# Fitting a nanobody to a tetratricopeptide repeat protein

A methionine on a helix stood out in this site on a tetratricopeptide repeat protein from Methanobrevibacter, offering a flexible, nonpolar side chain among polar and acidic neighbours. All structures and binding effects described here were computed, and experiments might show something different.

Target sequence: MGLTDKIFKKEEEKSSREVGSNFDKSDAEKIFDALYRVEAKEKRQVSENMQKGLNQVKDISDLMNKGQSLMMSDKLDDAIPVFKQILAINPDNGEAYTCLADIYNLQDDRQNEISILKSAIQNIKSDGKTKNELMKRLKELNN

Starting nanobody, numbered sequentially along the chain: QVQLQESGGGLVQPGGSLRLSCAASGTISRIRFLGWYRQAPGKERELVASISRSGFLYYAESVEGRFTISRDNVKNTLYLQMNSLKPEDTAMYYCRDRYSNSWGQGTQVTVSS

Backbone model:
């Protein structure tokens, strides 16, 4: 039994909290804690990987803020490429699919609304609740 | 139909606090993006803060750190806690759901000595 196994077990006992935050820092913290207690020679690579993960989370948070501001300011055409950029970074982001579907619906663009909903159903892996809501929405559009 | 009704506005001195409420009713399952907007006399309506259905937050730069948006999903009520109020915060404040394009009637906030 290795120290890494104890670290992973400890990390699973820490439940993540849902906070009204634009950051999801729980995965980065779990990775950092698990690897910090491994051998010293891996310490630099762990820190670099954690920083890359934090940068991606920050980039998505900034883009979500920008897209949300544009959508709420009635600049729908400008918001579309912002939400698409979020999906280019993380195609598992359910909120971005939902926002795009809502924008296409507001524009009466049924073809693109259906297309983005199908993409969401194919690509969402971790957010079953959002995936199910979008599946129901797609079914309603096809009736 | 989504119906929105604001309350909690009033007259307050600079540095003071107010909490605005926006009660939502009707087809509440259609609410996606709730937001607070404000309109000062002679100015265009501007977005102040918003919260998505999943809880993702936005704040205008002019209010960040002073205002806090929150939502009670049981009461279907949106809140705006406004602290450290300044005269330039004086405006009519509106809540809106962007997806249904429903607006409340507004509540006046006046920050004056």
């Amino acid at each position: 039994m290795g120290l890494t196994d104890k670290i992973f077990k400890k990390e699973e006992e820490k439940s993540s909290r849902e906070v009204g935050s634009n950051f999801d820092k729980s995965d980065a913290e779990k990775i950092f804690d698990a690897l910090y207690r491994v051998e010293a020679k891996e310490k630099r690579q762990v820190s670099e990987n954690m920083q890359k993960g934090l940068n991606q989370v920050k980039d998505i948070s900034d883009l979500m803020n920008k897209g949300q501001s544009l959508m709420m300011s009635d600049k729908l055409d400008d918001a579309i490429p912002v939400f698409k950029q979020i999906l280019a970074i993380n195609p598992d982001n359910g909120e971005a699919y939902t926002c795009l579907a809502d924008i296409y619906n507001l524009q009466d663009d049924r073809q693109n609304e259906i297309s983005i909903l199908k993409s969401a159903i194919q690509n969402i892996k971790s957010d079953g609740k959002t995936k199910n809501e979008l599946m129901k929405r797609l079914k309603e559009l096809n009736n | 139909q989504v119906q929105l009704q604001e309350s909690g506005g009033g007259l307050v001195q600079p540095g003071g606090s107010l909490r605005l409420s926006c009660a939502a009713s009707g087809t509440i399952s259609r609410i996606r993006f709730l937001g607070w907007y404000r309109q000062a006399p002679g100015k265009e309506r501007e977005l102040v803060a918003s919260i998505s259905r999943s809880g993702f937050l936005y704040y205008a730069e002019s209010v960040e750190g002073r205002f806090t948006i929150s939502r009670d999903n049981v009461k279907n009520t949106l809140y705006l806690q406004m602290n450290s109020l300044k005269p330039e915060d004086t405006a009519m404040y509106y809540c809106r759901d962007r997806y249904s394009n429903s607006w409340g009637q507004g509540t006046q906030v006046t920050v004056s000595s």

That methionine, target M72, lay against binder F33, Y37, L47, S50 and R98. Around it, binder R96 and R98 formed salt bridges with target D74, the CDR2 loop hydrogen-bonded to target E95, and binder R32 paired with target D102. Each variant was built on the best design so far, the incumbent, and compared with it. All mutations were in the binder.

## R53->A and Y99->R

With R53->A in CDR2 and Y99->R in CDR3, predicted binding was far weaker. Binder Y99 had rested against target D102 and hydrogen-bonded to N105, while binder R53 had only grazed target E133. The variant could not be placed reliably, so its contacts offered no explanation. The starting design remained the incumbent.

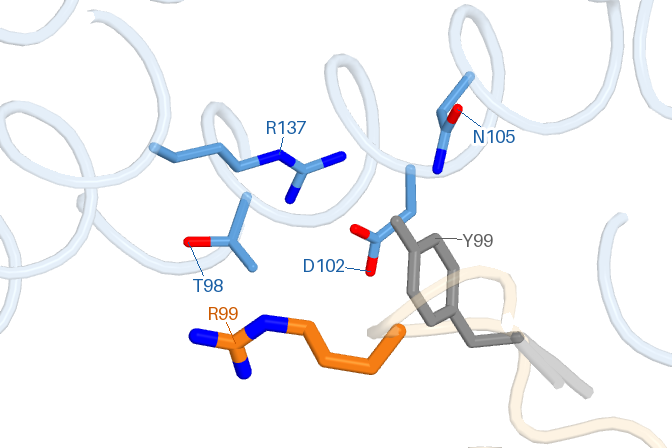
Y99->R near target D102, N105 and R137, with the old side chain gray, the new one orange and target residues blue. Dashes in these pictures mark polar contacts in a single prediction; the text goes by what most predictions agree on, which may be fewer bonds.

## F33->M and L57->N

Computed binding stayed about level after F33->M in CDR1 and L57->N in CDR2. The methionine preserved the ring's contacts with target M71 and M72 but not with Q68 and C99, and binder position 57 remained peripheral. Covering the target methionines may have been the main job of position 33. Neither mutation was kept.

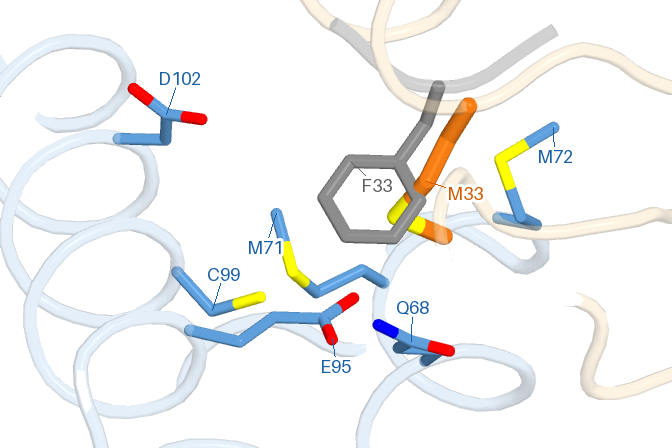
F33->M among target Q68, M71, M72 and C99.

## G55->E and R98->Y

Pairing G55->E in CDR2 with R98->Y in CDR3 was predicted to diminish binding greatly, and both were dropped. Binder R98 had touched target M71 and M72, hydrogen-bonded to the M71 backbone and paired with D74. Binder G55 had made no lasting contact, although glycine can permit tight turns. No dependable complex emerged, leaving the cause open.

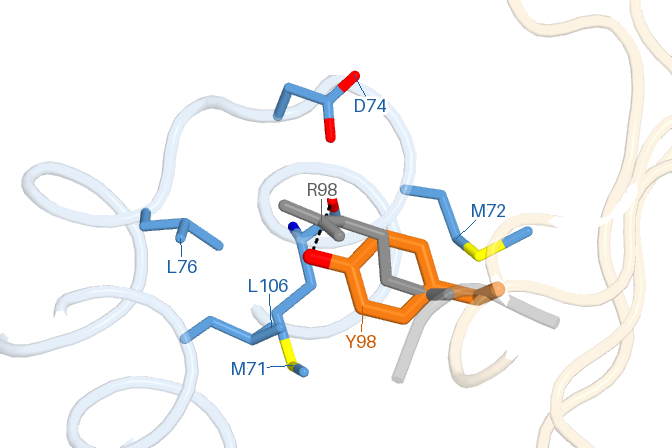
R98->Y beside target M71, M72 and D74.

## S50->F and S54->N

The modelled interface improved with the CDR2 mutations S50->F and S54->N, and this variant became the incumbent. Binder S50 had hydrogen-bonded to target Q68 and touched M72, whereas the phenylalanine spread across Q68, S69 and M72. Binder N54 maintained the hydrogen bond to target E95. Broader coverage of the helix plausibly outweighed the hydrogen bonds lost at binder positions 50, 52 and 56, though neither mutation was tested alone.

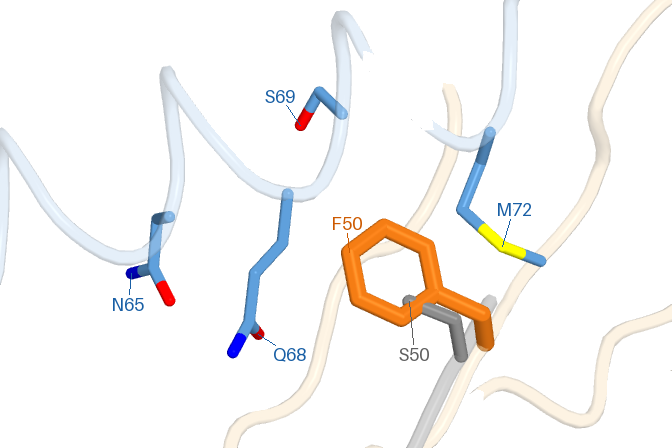
S50->F beside target Q68, S69 and M72.

## G35->K and R53->W

Predicted affinity decreased sharply with G35->K in CDR1 and R53->W in CDR2, so the incumbent stood. Binder G35 had just brushed target M72, and binder R53 had lacked a steady partner. Either larger side chain might have crowded the interface, but without a credible bound arrangement this remained a guess.

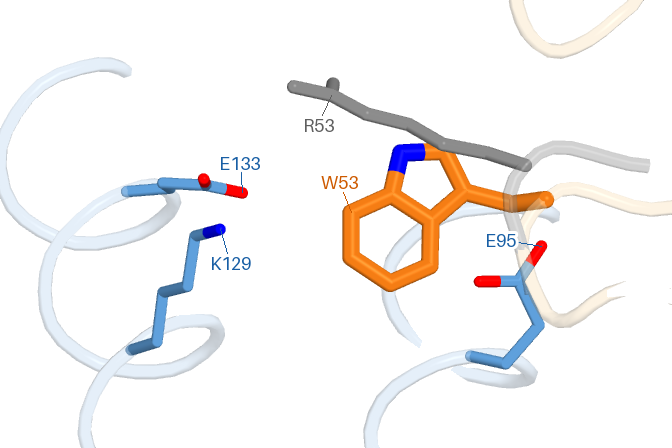
R53->W near target E95, K129 and E133, with the variant laid onto the incumbent's pose.

## Y58->N and Y99->R

Computed binding went up when Y58->N in CDR2 accompanied Y99->R in CDR3, and both were carried forward. Binder position 58 exchanged packing against target S69 for a hydrogen bond to N65. Binder R99 stayed against target D102 and took over a salt bridge to it from binder R32, despite the nearby positive charge of target R137. Binder R53 also gained contacts with target Q68 and E95. Y99->R had fared badly alongside R53->A, suggesting that its context mattered.

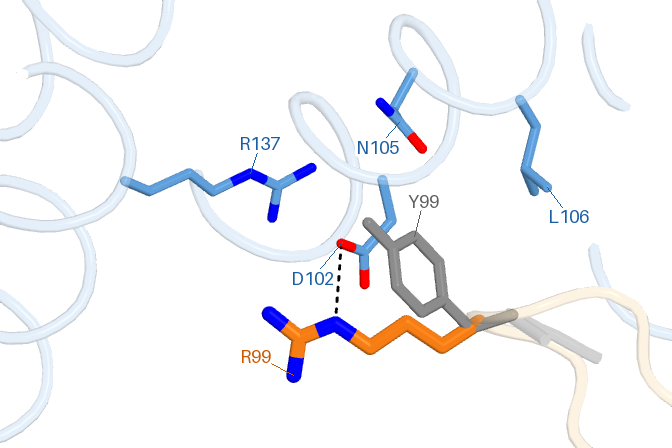
Y99->R among target D102, N105, L106 and R137.

## R98->L and R99->P

The CDR3 mutations R98->L and R99->P were predicted to boost binding, giving a new incumbent. Salt bridges from these positions to target D74 and D102 disappeared. Instead, binder L98 nestled against target M72 and L106, and binder P99 lay on target D102 without bringing a charge near R137. Leucine probably suited this nonpolar patch, and proline may have stiffened the loop.

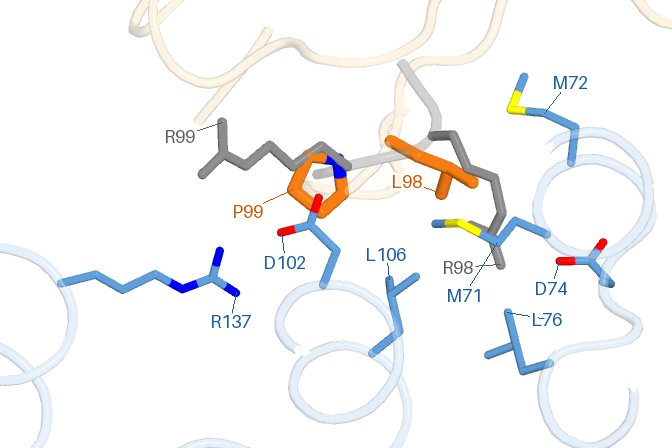
R98->L and R99->P near target M72, D74, D102 and L106.

## F50->V and F56->S

The modelled interface deteriorated severely under F50->V and F56->S, and both CDR2 mutations were discarded. Binder V50 still reached target M72 but no longer Q68 or S69. Binder F56 had leaned on target N65, whereas the serine found no stable partner. The smaller side chains apparently left too much of the helix uncovered.

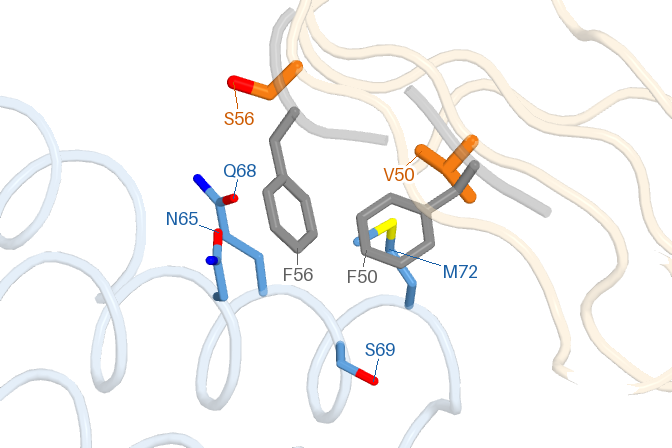
F50->V and F56->S beside target N65, Q68, S69 and M72.

## F33->L and F50->Y

After F33->L in CDR1 and F50->Y in CDR2, predicted binding was weaker, and the incumbent stayed. Binder L33 retained contact with target Q68, M71 and M72 but lost C99. Binder Y50 kept the ring's packing and added hydrogen bonds to the target backbone at N65 and S69, while binder N58 lost its bond to target S69. The new bonds may not have repaid the cost of stripping water from a hydroxyl, or leucine may have fitted less snugly.

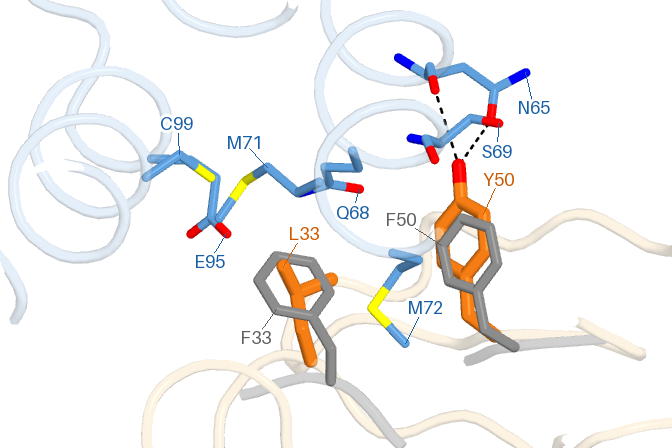
F50->Y and F33->L among target N65, S69, M72 and C99.

## P99->S and N101->I

Computed binding went down steeply with P99->S and N101->I in CDR3, and neither was retained. Binder position 99 lost its contact with target D102, and position 101 its faint touch on target L106. Binder R96 also stopped hydrogen-bonding to the target M72 backbone, which suggested a wider shift of the loop.

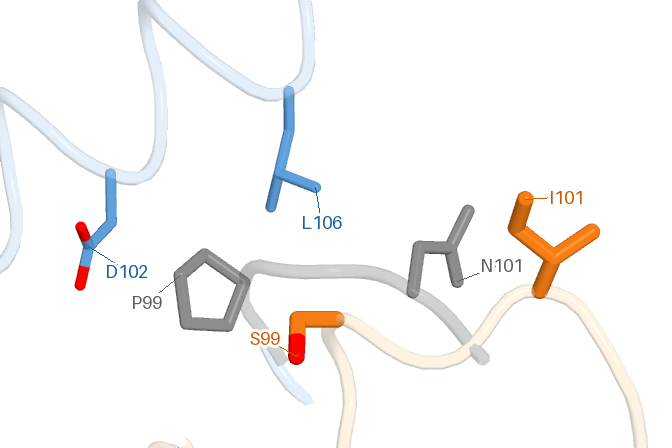
P99->S and N101->I near target D102 and L106.

## L34->M and F56->R

Predicted affinity increased with L34->M in CDR1 and F56->R in CDR2, and both entered the incumbent. Binder position 34 only skimmed target M72, before and after. Where the phenylalanine had simply touched target N65, binder R56 ran along target M64 and N65, hydrogen-bonded to S61 and formed a salt bridge with E95. Arginine's nonpolar stem and charged tip seemed well matched to this surface. Elsewhere, binder R53 paired with target D102 and binder N101 settled against target L106, so the gain may have had several sources.

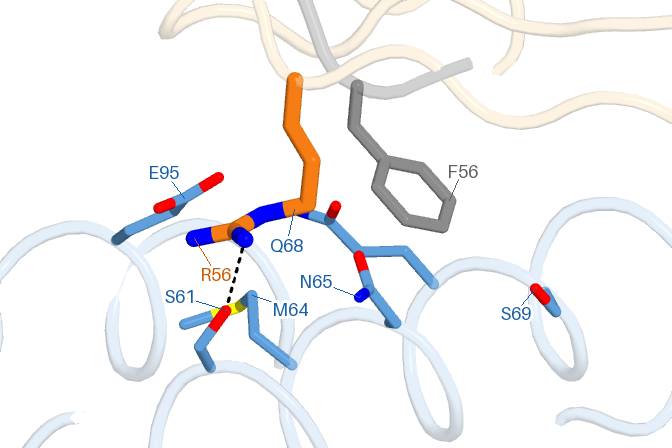
F56->R among target S61, M64, N65 and E95.

## F50->S and R56->F

Restoring starting residues in CDR2 through F50->S and R56->F was predicted to diminish binding, and the variant was set aside. Binder S50 held on to target M72 but gave up Q68 and S69. Binder F56 met target N65 without reaching S61, M64 or E95. This supported the joint value of the ring and the arginine without separating their contributions.

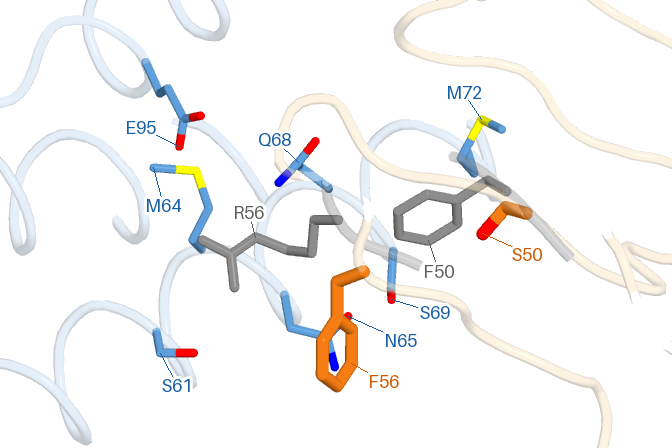
R56->F and F50->S near target S61, N65, M72 and E95.

## F50->R and R96->I

Predicted binding was much weaker for F50->R in CDR2 with R96->I in CDR3, leaving the incumbent in place. A charge replaced the ring that had covered target Q68, S69 and M72. Isoleucine, meanwhile, could not reproduce arginine's bonds to target D74 and the M72 backbone. Either change could have been costly, but the variant had no trustworthy placement to inspect.

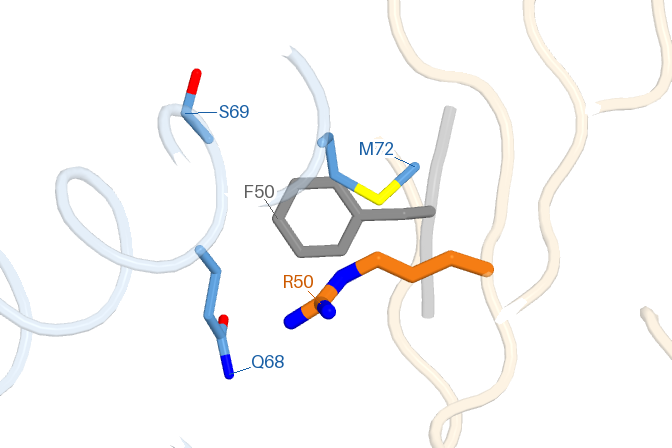
F50->R beside target Q68, S69 and M72.

## N58->Y and P99->K

With N58->Y in CDR2 and P99->K in CDR3, predicted affinity decreased greatly, and neither was adopted. Binder position 58 made only glancing contact with target S69 in either form. Binder K99 lost proline's packing against target D102 and approached R137. Unlike the earlier arginine here, it formed no salt bridge, so the repulsion may have gone uncompensated.

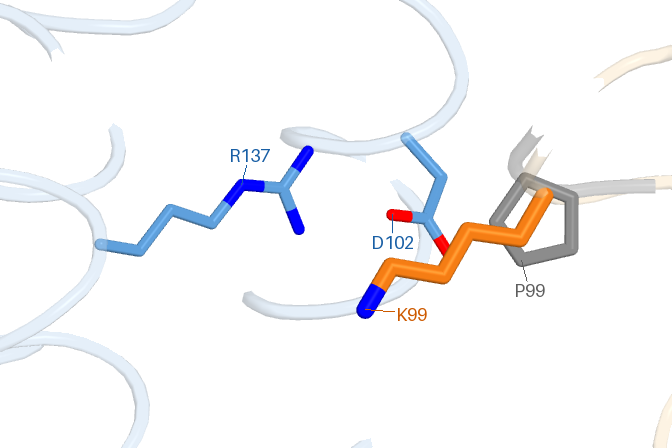
P99->K near target D102 and R137.

## N54->Y and N58->I

The modelled interface deteriorated markedly with N54->Y and N58->I in CDR2, and the incumbent was retained. Binder Y54 still lay against target E95 but hydrogen-bonded to T130 instead. Binder position 58 traded a light touch on target S69 for packing against N65. Losing the bond to target E95, which both serine and asparagine had supplied, may have mattered, but the contacts did not explain so large a drop.

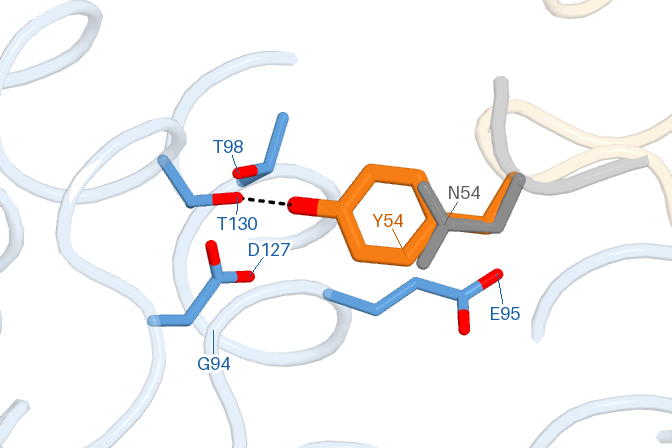
N54->Y near target E95, T98 and T130.

## The resulting design

The best design carried L34->M, S50->F, S54->N, F56->R, Y58->N, R98->L and Y99->P. Its predicted binding was far stronger than that of the starting nanobody, and its interface was modelled with confidence.

Final sequence: QVQLQESGGGLVQPGGSLRLSCAASGTISRIRFMGWYRQAPGKERELVAFISRNGRLNYAESVEGRFTISRDNVKNTLYLQMNSLKPEDTAMYYCRDLPSNSWGQGTQVTVSS

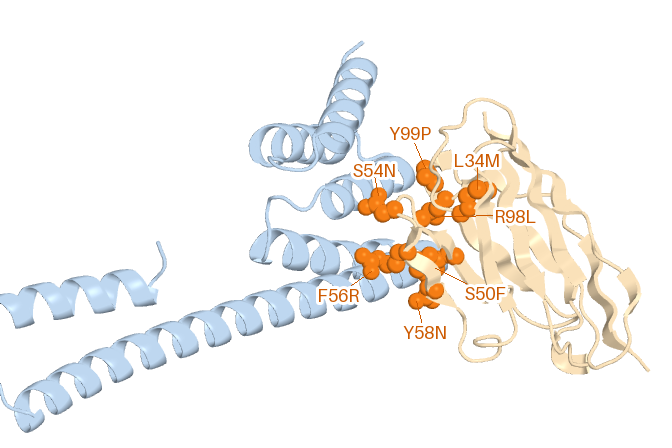
The whole final complex, with the target pale blue, the binder pale orange and side chains that differ from the start as orange spheres.

## What this target wanted from a binder

The predictions favored a nonpolar enclosure for target M72, built from binder F33, Y37, L47, F50 and L98. Around it they favored polar partners for the target's acids: binder R96 for D74, binder R53 for D102, and binder N54 and R56 for E95. Proline suited binder position 99, lying against target D102 without repelling R137.

They disfavored variants with a small or charged residue at binder position 50, serine or lysine at 99, bulky residues at 54 and 58 together, or a replacement for R53 or R96. Because mutations came in pairs, these preferences were inferences. Overall, the predictions favored close packing over the target helix with well-placed charges at its edges, and extra hydrogen bonds or salt bridges did not guarantee a gain.